# Reading a nanobody interface with frataxin

The target is frataxin from Ordospora: MKQETEGMVSKVLYHKLANNALEALSERLDDEFIDAEQDYKDGNLQVKIQDIGEYVFNKQPYTMQIWASSPVTGPRKFDINRDGWTDSRSGVSLQSYIDRELEQIKMKQKRTSNGQ

The starting nanobody, numbered sequentially along its chain, is: QVQLQESGGGLVAAGGSLRLSCAASGNFRSIYIMGWYRQAPGKERELVASIRSGGKTNYADSVKGRFTISRDNAKNTVYLAMASLKPEDTAVYYCAATENLFLPYGGELDEEYSYWGQGTQVTVSS

Co-folded model of the target and the binder:
């Protein structure tokens, strides 16, 4: 990959990586929640999960980010760099973020099931 | 730790068929991409085929139309059905897997895979 601007990711590469990331998130959430309703178009992925709420992941090309909205933990912004996608504030990877989100949902569903 | 175990290799005549299997075992949450690489003597290891947990596949041009990759997510097992085999398909075939969702090269580079099997020999005689 040729770098013209001091380690900056190009817009073309950003779109490729962001599209791949949204596809991966869609596939992961489909694997975890077979009944979830998904709508993915124009760089916006919406996933409605029964009794949990709606996740939204969208591309933000002007800032070269992916913005996430979690019904559990709220909004996050992920930057692309040589280490992959990382949270703008905490540096937590997008991989770790989604893993933790799914763990929280599973604990919530298990607690509700045991409460009955 | 994930362990990958290949099976199904062997000796087959040109034009024949083989079916490789690779089962993942150990402590893992979810394997995103599973695939097959091969290495012939004196050559670089190359991608043969890969498959994502959602079912999307990728094939090397040299095997398109002859090989089919499939997977059983419940068993964490990947299969490679090889048909119309040619002597140039002779190689050690390696199973590879990764849990990483966000790969810069989409699983096309062997360095993107975290787990590797020991390999199974496929020999195609003329």
């Amino acid at each position: 990959m040729k770098q013209e601007t001091e380690g900056m990711v190009s817009k073309v590469l950003y779109h490729k990586l962001a599209n791949n990331a949204l596809e991966a998130l869609s596939e992961r959430l489909d694997d975890e929640f077979i009944d979830a309703e998904q709508d993915y178009k124009d760089g916006n992925l919406q996933v409605k999960i029964q009794d949990i709420g709606e996740y939204v992941f969208n591309k933000q090309p002007y800032t070269m980010q992916i913005w996430a909205s979690s019904p559990v933990t709220g909004p996050r912004k992920f930057d692309i760099n040589r280490d992959g996608w990382t949270d703008s504030r905490s540096g937590v990877s997008l991989q770790s973020y989604i893993d933790r989100e799914l763990e929280q949902i599973k604990m919530k569903q298990k607690r509700t099931s045991n409460g009955q | 730790q994930v362990q990958l175990q290949e099976s199904g290799g062997g000796l087959v005549a040109a034009g024949g068929s083989l079916r490789l299997s690779c089962a993942a075992s150990g402590n893992f949450r979810s394997i995103y991409i599973m695939g097959w690489y091969r290495q012939a003597p004196g050559k670089e290891r190359e991608l043969v085929a890969s498959i994502r947990s959602g079912g999307k596949t990728n094939y090397a041009d040299s095997v398109k139309g002859r090989f089919t990759i499939s997977r059983d997510n419940a068993k964490n097992t990947v299969y490679l059905a090889m048909a119309s085999l040619k002597p140039e398909d002779t190689a050690v075939y390696y199973c590879a897997a990764t849990e990483n969702l966000f790969l810069p090269y989409g699983g096309e580079l062997d360095e993107e895979y975290s787990y590797w099997g020991q390999g199974t020999q496929v020999t195609v005689s003329s």

Every structure and binding outcome here comes from prediction, and none has been measured.

## CDR2 and CDR1 beside an acidic helix

The thing to know about Gly54Asn is that it weakens the predicted interaction with the target. In the starting design, Gly54 of CDR2 only grazes target Glu27, and with asparagine there the nanobody has no reliable placement. So light a contact does not explain the loss, though glycine may allow a loop shape that other residues resist. The starting design remains the incumbent, the best so far.

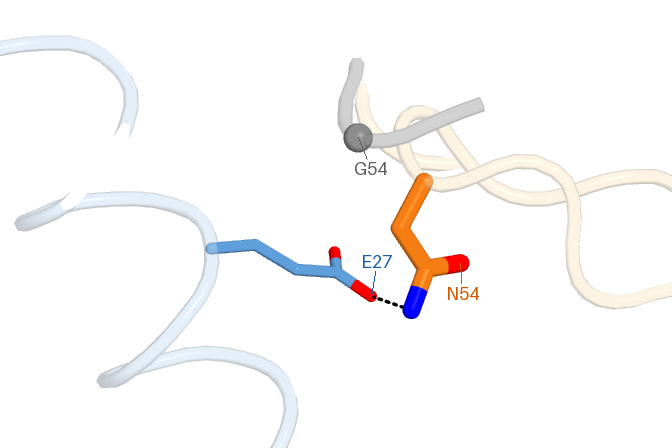
Gly54Asn near target Glu27, with the old side chain in gray, the new one in orange and target residues in blue. Here and below, any dashes link polar atoms that lie close in one sampled model; the text follows the consensus of the predictions, so the two can differ.

The modelled interaction between the target and the Ser53Gly variant suffers. Ser53, also in CDR2, makes marginal contact with target Asp31, and removing its side chain leaves the binding geometry uncertain. A glycine next to Gly54 may make the loop too flexible, and the incumbent keeps its serine.

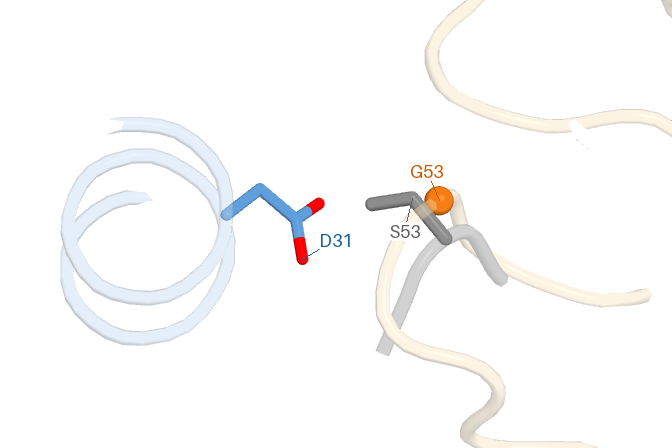
Ser53Gly beside target Asp31.

With Tyr32Ser applied, binding to the target is predicted to be reduced. Tyr32 of CDR1 lies against target Ala24 and Glu27 and hydrogen bonds to the glutamate, whereas the serine variant cannot be placed with confidence. Serine keeps a hydroxyl, but probably lacks both the reach to deliver it and the surface to cover the helix.

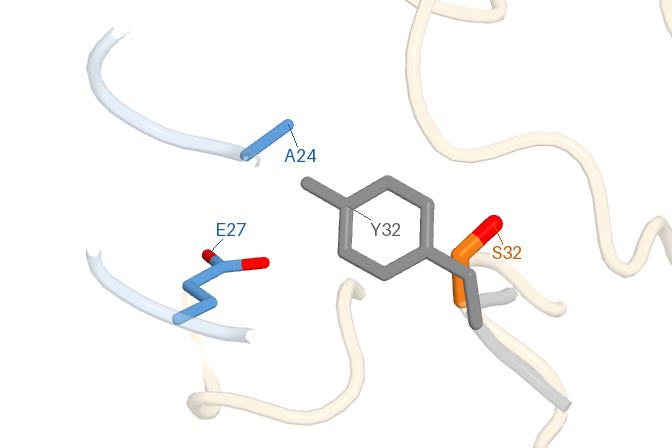
Tyr32Ser with target Ala24 and Glu27.

## CDR3 and the hydrophobic patch

According to the structural model, Leu101Ser decreases binding to the target. Leu101 of CDR3 rests against target Arg28 and Gln95 and makes a backbone hydrogen bond to Gln95. No dependable complex emerges with serine. Although both target residues have polar ends, their methylene groups offer nonpolar surface, which serine is probably too small and polar to cover.

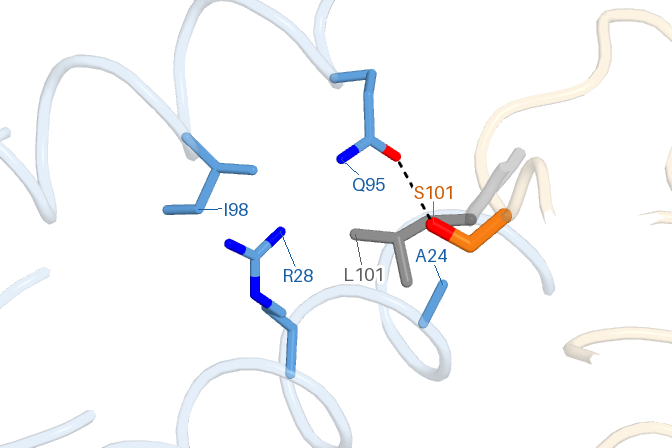
Leu101Ser among target Ala24, Arg28, Gln95 and Ile98.

The thing to know about Phe102Trp is that it weakens the computed interaction. Phe102 of CDR3 nestles among target Ala21, Leu25, Leu94 and Gln95, all on helices, and Trp85, on a strand. With tryptophan, the nanobody's position becomes uncertain. This largely hydrophobic site should suit an aromatic ring, so the likely difficulty is the larger size and different shape of the indole.

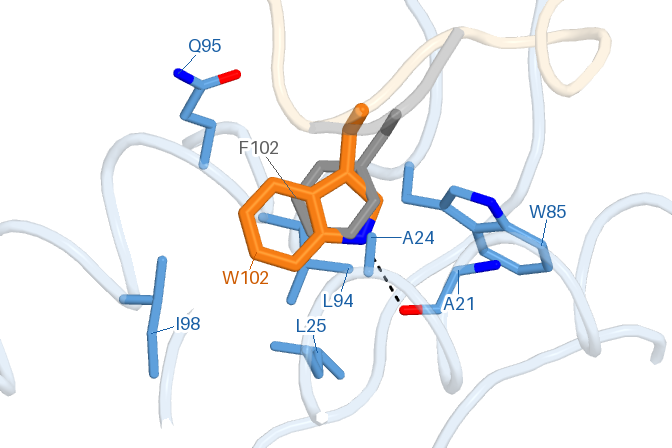
Phe102Trp with target Ala21, Leu25, Trp85, Leu94, Gln95 and their neighbours.

The predicted interaction between the target and the Leu101Ile variant suffers. Leucine's contacts with target Arg28 and Gln95 give way to a poorly defined complex. Isoleucine has the same size and similar hydrophobicity but branches closer to the backbone, which suggests that shape matters at this position.

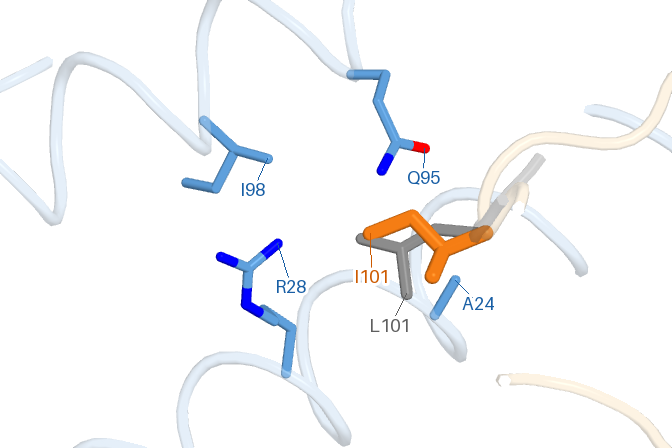
Leu101Ile among target Ala24, Arg28, Gln95 and Ile98.

## Charged residues along the target helices

With Tyr32Gln applied to the incumbent, still the starting design, binding is expected to be reduced. The ring that covers target Ala24 and Glu27 is gone, and no convincing arrangement replaces it. Glutamine is longer than serine and can also donate a hydrogen bond, so the two results together imply that the flat aromatic surface contributes.

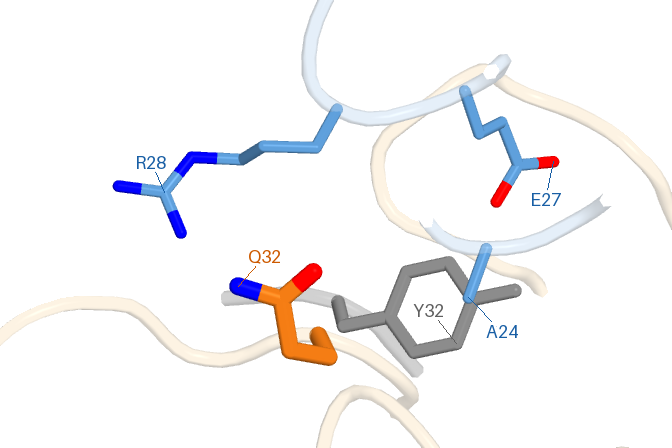
Tyr32Gln with target Ala24, Glu27 and Arg28.

According to the structural model, Arg52Tyr decreases binding to the target. Arg52 of CDR2 forms salt bridges with target Glu23 and Glu27, one helical turn apart, and also leans on Glu27. The tyrosine variant has no clear bound position. A neutral phenol can hydrogen bond but cannot offset the negative charge of these glutamates, a plausible reason for the loss.

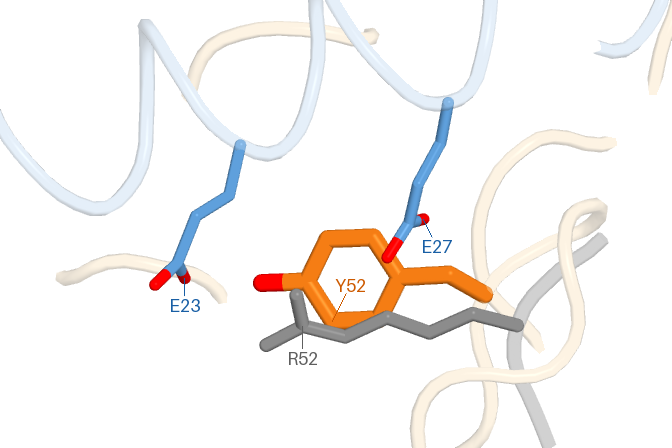
Arg52Tyr with target Glu23 and Glu27.

The thing to know about Leu101Asn is that it weakens the modelled interaction. Where leucine fits against target Arg28 and Gln95, asparagine yields no trustworthy contacts. It branches at the same carbon as leucine but ends in a polar amide, so a similar outline seems insufficient without nonpolar character.

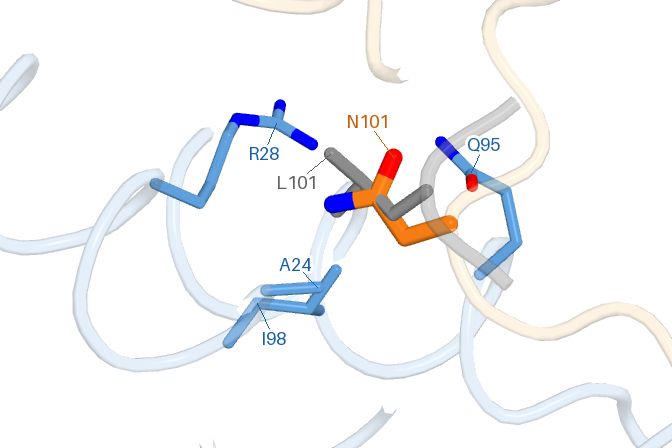
Leu101Asn among target Ala24, Arg28, Gln95 and Ile98.

The computed interaction between the target and the Arg29Thr variant suffers. Arg29 of CDR1 lies against target Asp99 and forms a salt bridge with target Glu103, while the threonine variant cannot be positioned reliably. Threonine is shorter, uncharged and branched near the backbone, and this variant alone cannot show which difference matters.

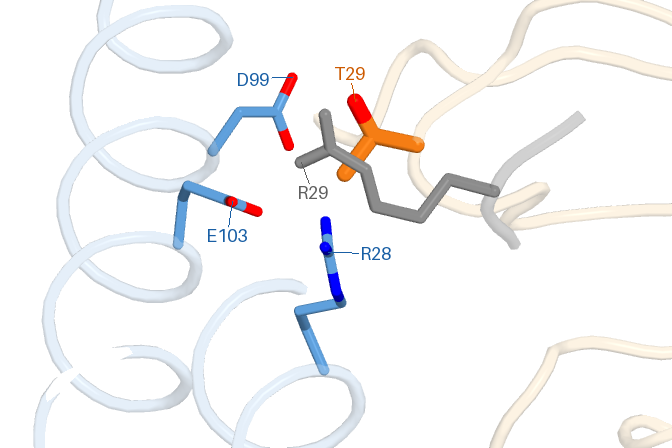
Arg29Thr with target Arg28, Asp99 and Glu103.

With Leu101Glu applied, predicted binding to the target is reduced. Glutamate could in principle pair with target Arg28, yet no well-defined complex appears to replace leucine's packing against Arg28 and Gln95. Stripping water from a carboxylate may cost more here than a salt bridge could repay. The incumbent is unchanged.

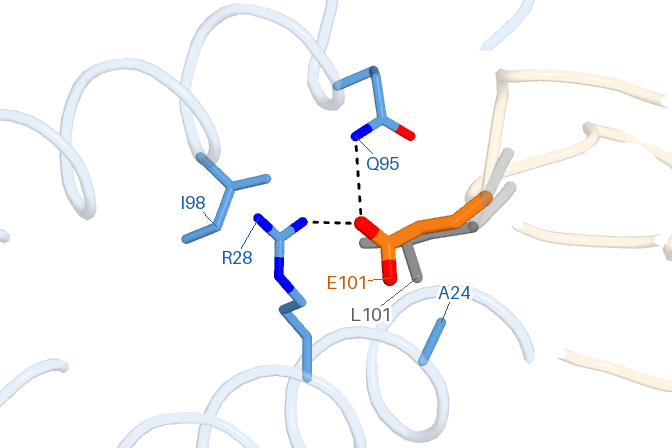
Leu101Glu among target Ala24, Arg28, Gln95 and Ile98.

According to the structural model, Arg29Met increases binding to the target. Arginine's contacts with target Asp99 and Glu103 disappear, and methionine finds no lasting partner of its own, but the binder's Leu101 now also touches target Ala24. These contacts do not fully explain the gain. Since threonine also removes the charge and fares worse, a long, flexible, neutral side chain may be what lets the loops settle more favorably. This variant becomes the incumbent.

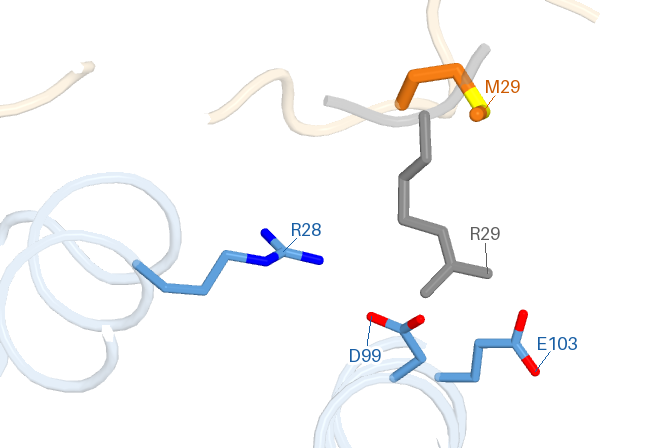
Arg29Met with target Arg28, Asp99 and Glu103.

## The core and rim of the interface

The thing to know about Phe102Tyr, added to the Met29 incumbent, is that it greatly weakens the predicted interaction. Phenylalanine's fit among target Ala21, Leu25, Trp85, Leu94 and Gln95 gives way to an unreliable placement. The only addition is a hydroxyl, which may be crowded or lack a hydrogen bond partner. Like tryptophan, tyrosine appears too large or too polar for the site, and Phe102 stays.

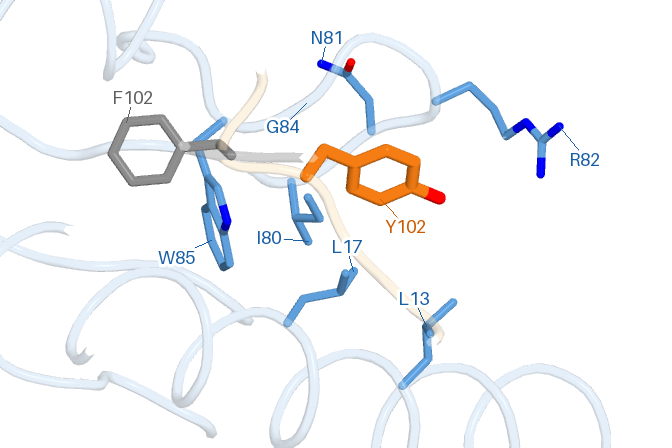
Phe102Tyr with target Leu13, Leu17, Ile80, Asn81, Arg82, Gly84 and Trp85.

The modelled interaction between the target and the Asn100Leu variant suffers badly. Asn100 of CDR3 merely brushes target Gln95, yet with leucine the complex is no longer well defined. Direct contacts cannot account for so large an effect. Asparagine may instead support the loop shape that presents Leu101 and Phe102, and the incumbent retains it.

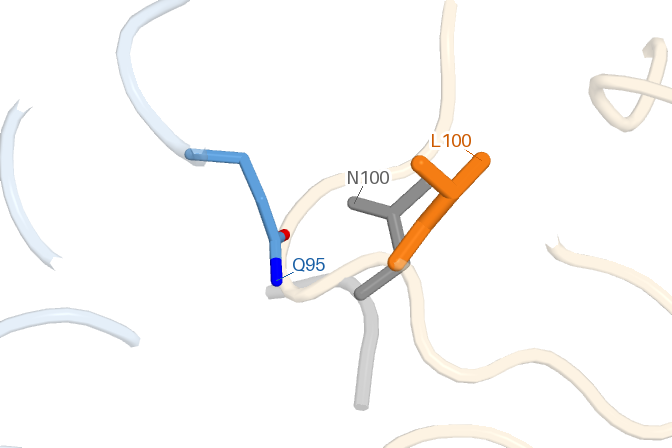
Asn100Leu beside target Gln95.

With Ser53Gln applied, binding to the target is predicted to be greatly enhanced. In the incumbent, Ser53 of CDR2 only skims target Glu27. Gln53 lies against target Arg28 and Asp31 and hydrogen bonds to Asp31. Elsewhere in the binder, Met29 now meets target Glu103, and framework residue Asn73 gains a hydrogen bond to target Asp31. Glutamine probably spans a gap that serine and glycine cannot, bringing an amide donor to the carboxylate. The substitution is carried forward.

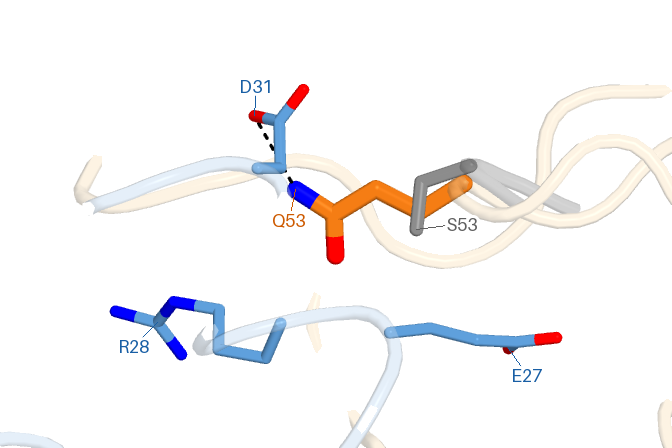
Ser53Gln with target Glu27, Arg28 and Asp31.

## The whole interface

The best design overall combines Arg29Met and Ser53Gln. It is predicted to bind far better than the starting nanobody, with moderate confidence in the modelled interface.

Its sequence is: QVQLQESGGGLVAAGGSLRLSCAASGNFMSIYIMGWYRQAPGKERELVASIRQGGKTNYADSVKGRFTISRDNAKNTVYLAMASLKPEDTAVYYCAATENLFLPYGGELDEEYSYWGQGTQVTVSS

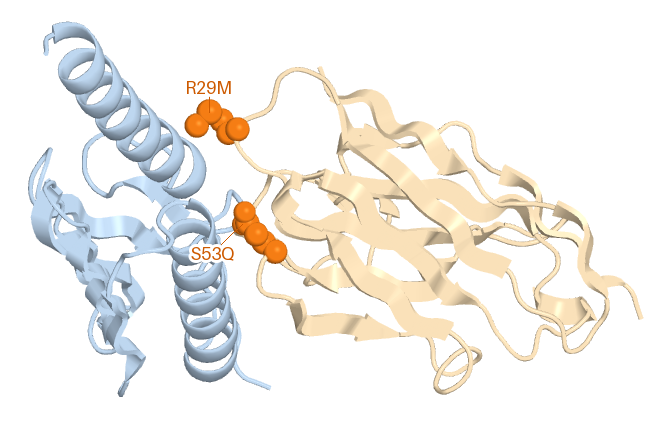
The final complex, with the target in pale blue, the binder in pale orange and the Arg29Met and Ser53Gln side chains as orange spheres.

The predictions favor a binder that brings closely fitted nonpolar side chains to this frataxin through CDR3. Phe102 occupies the patch around target Leu25, Trp85 and Leu94, while Leu101 covers target Ala24, Arg28 and Gln95. Backbone hydrogen bonds link the binder's Glu99 and Leu101 to target Gln95. Larger or more polar rings at position 102 are disfavored, as are polar, acidic or beta-branched replacements at 101.

Along the acidic helix, the predictions favor positive charges and hydrogen bond donors with enough reach. The binder's Arg52 pairs with target Glu23 and Glu27, its Lys56 pairs with Glu23, and its Gln53 and Asn73 engage target Asp31. Binder Tyr32 supplies both a ring and a hydrogen bond at target Glu27. Avoid trading that ring for serine or glutamine, or the charge of Arg52 for tyrosine.

At the rim, the predictions prefer methionine at binder position 29 to either threonine or a salt-bridging arginine. They also favor keeping the binder's Gly54 and Asn100, where the substitutions tried lower predicted binding even though the original residues scarcely meet the target.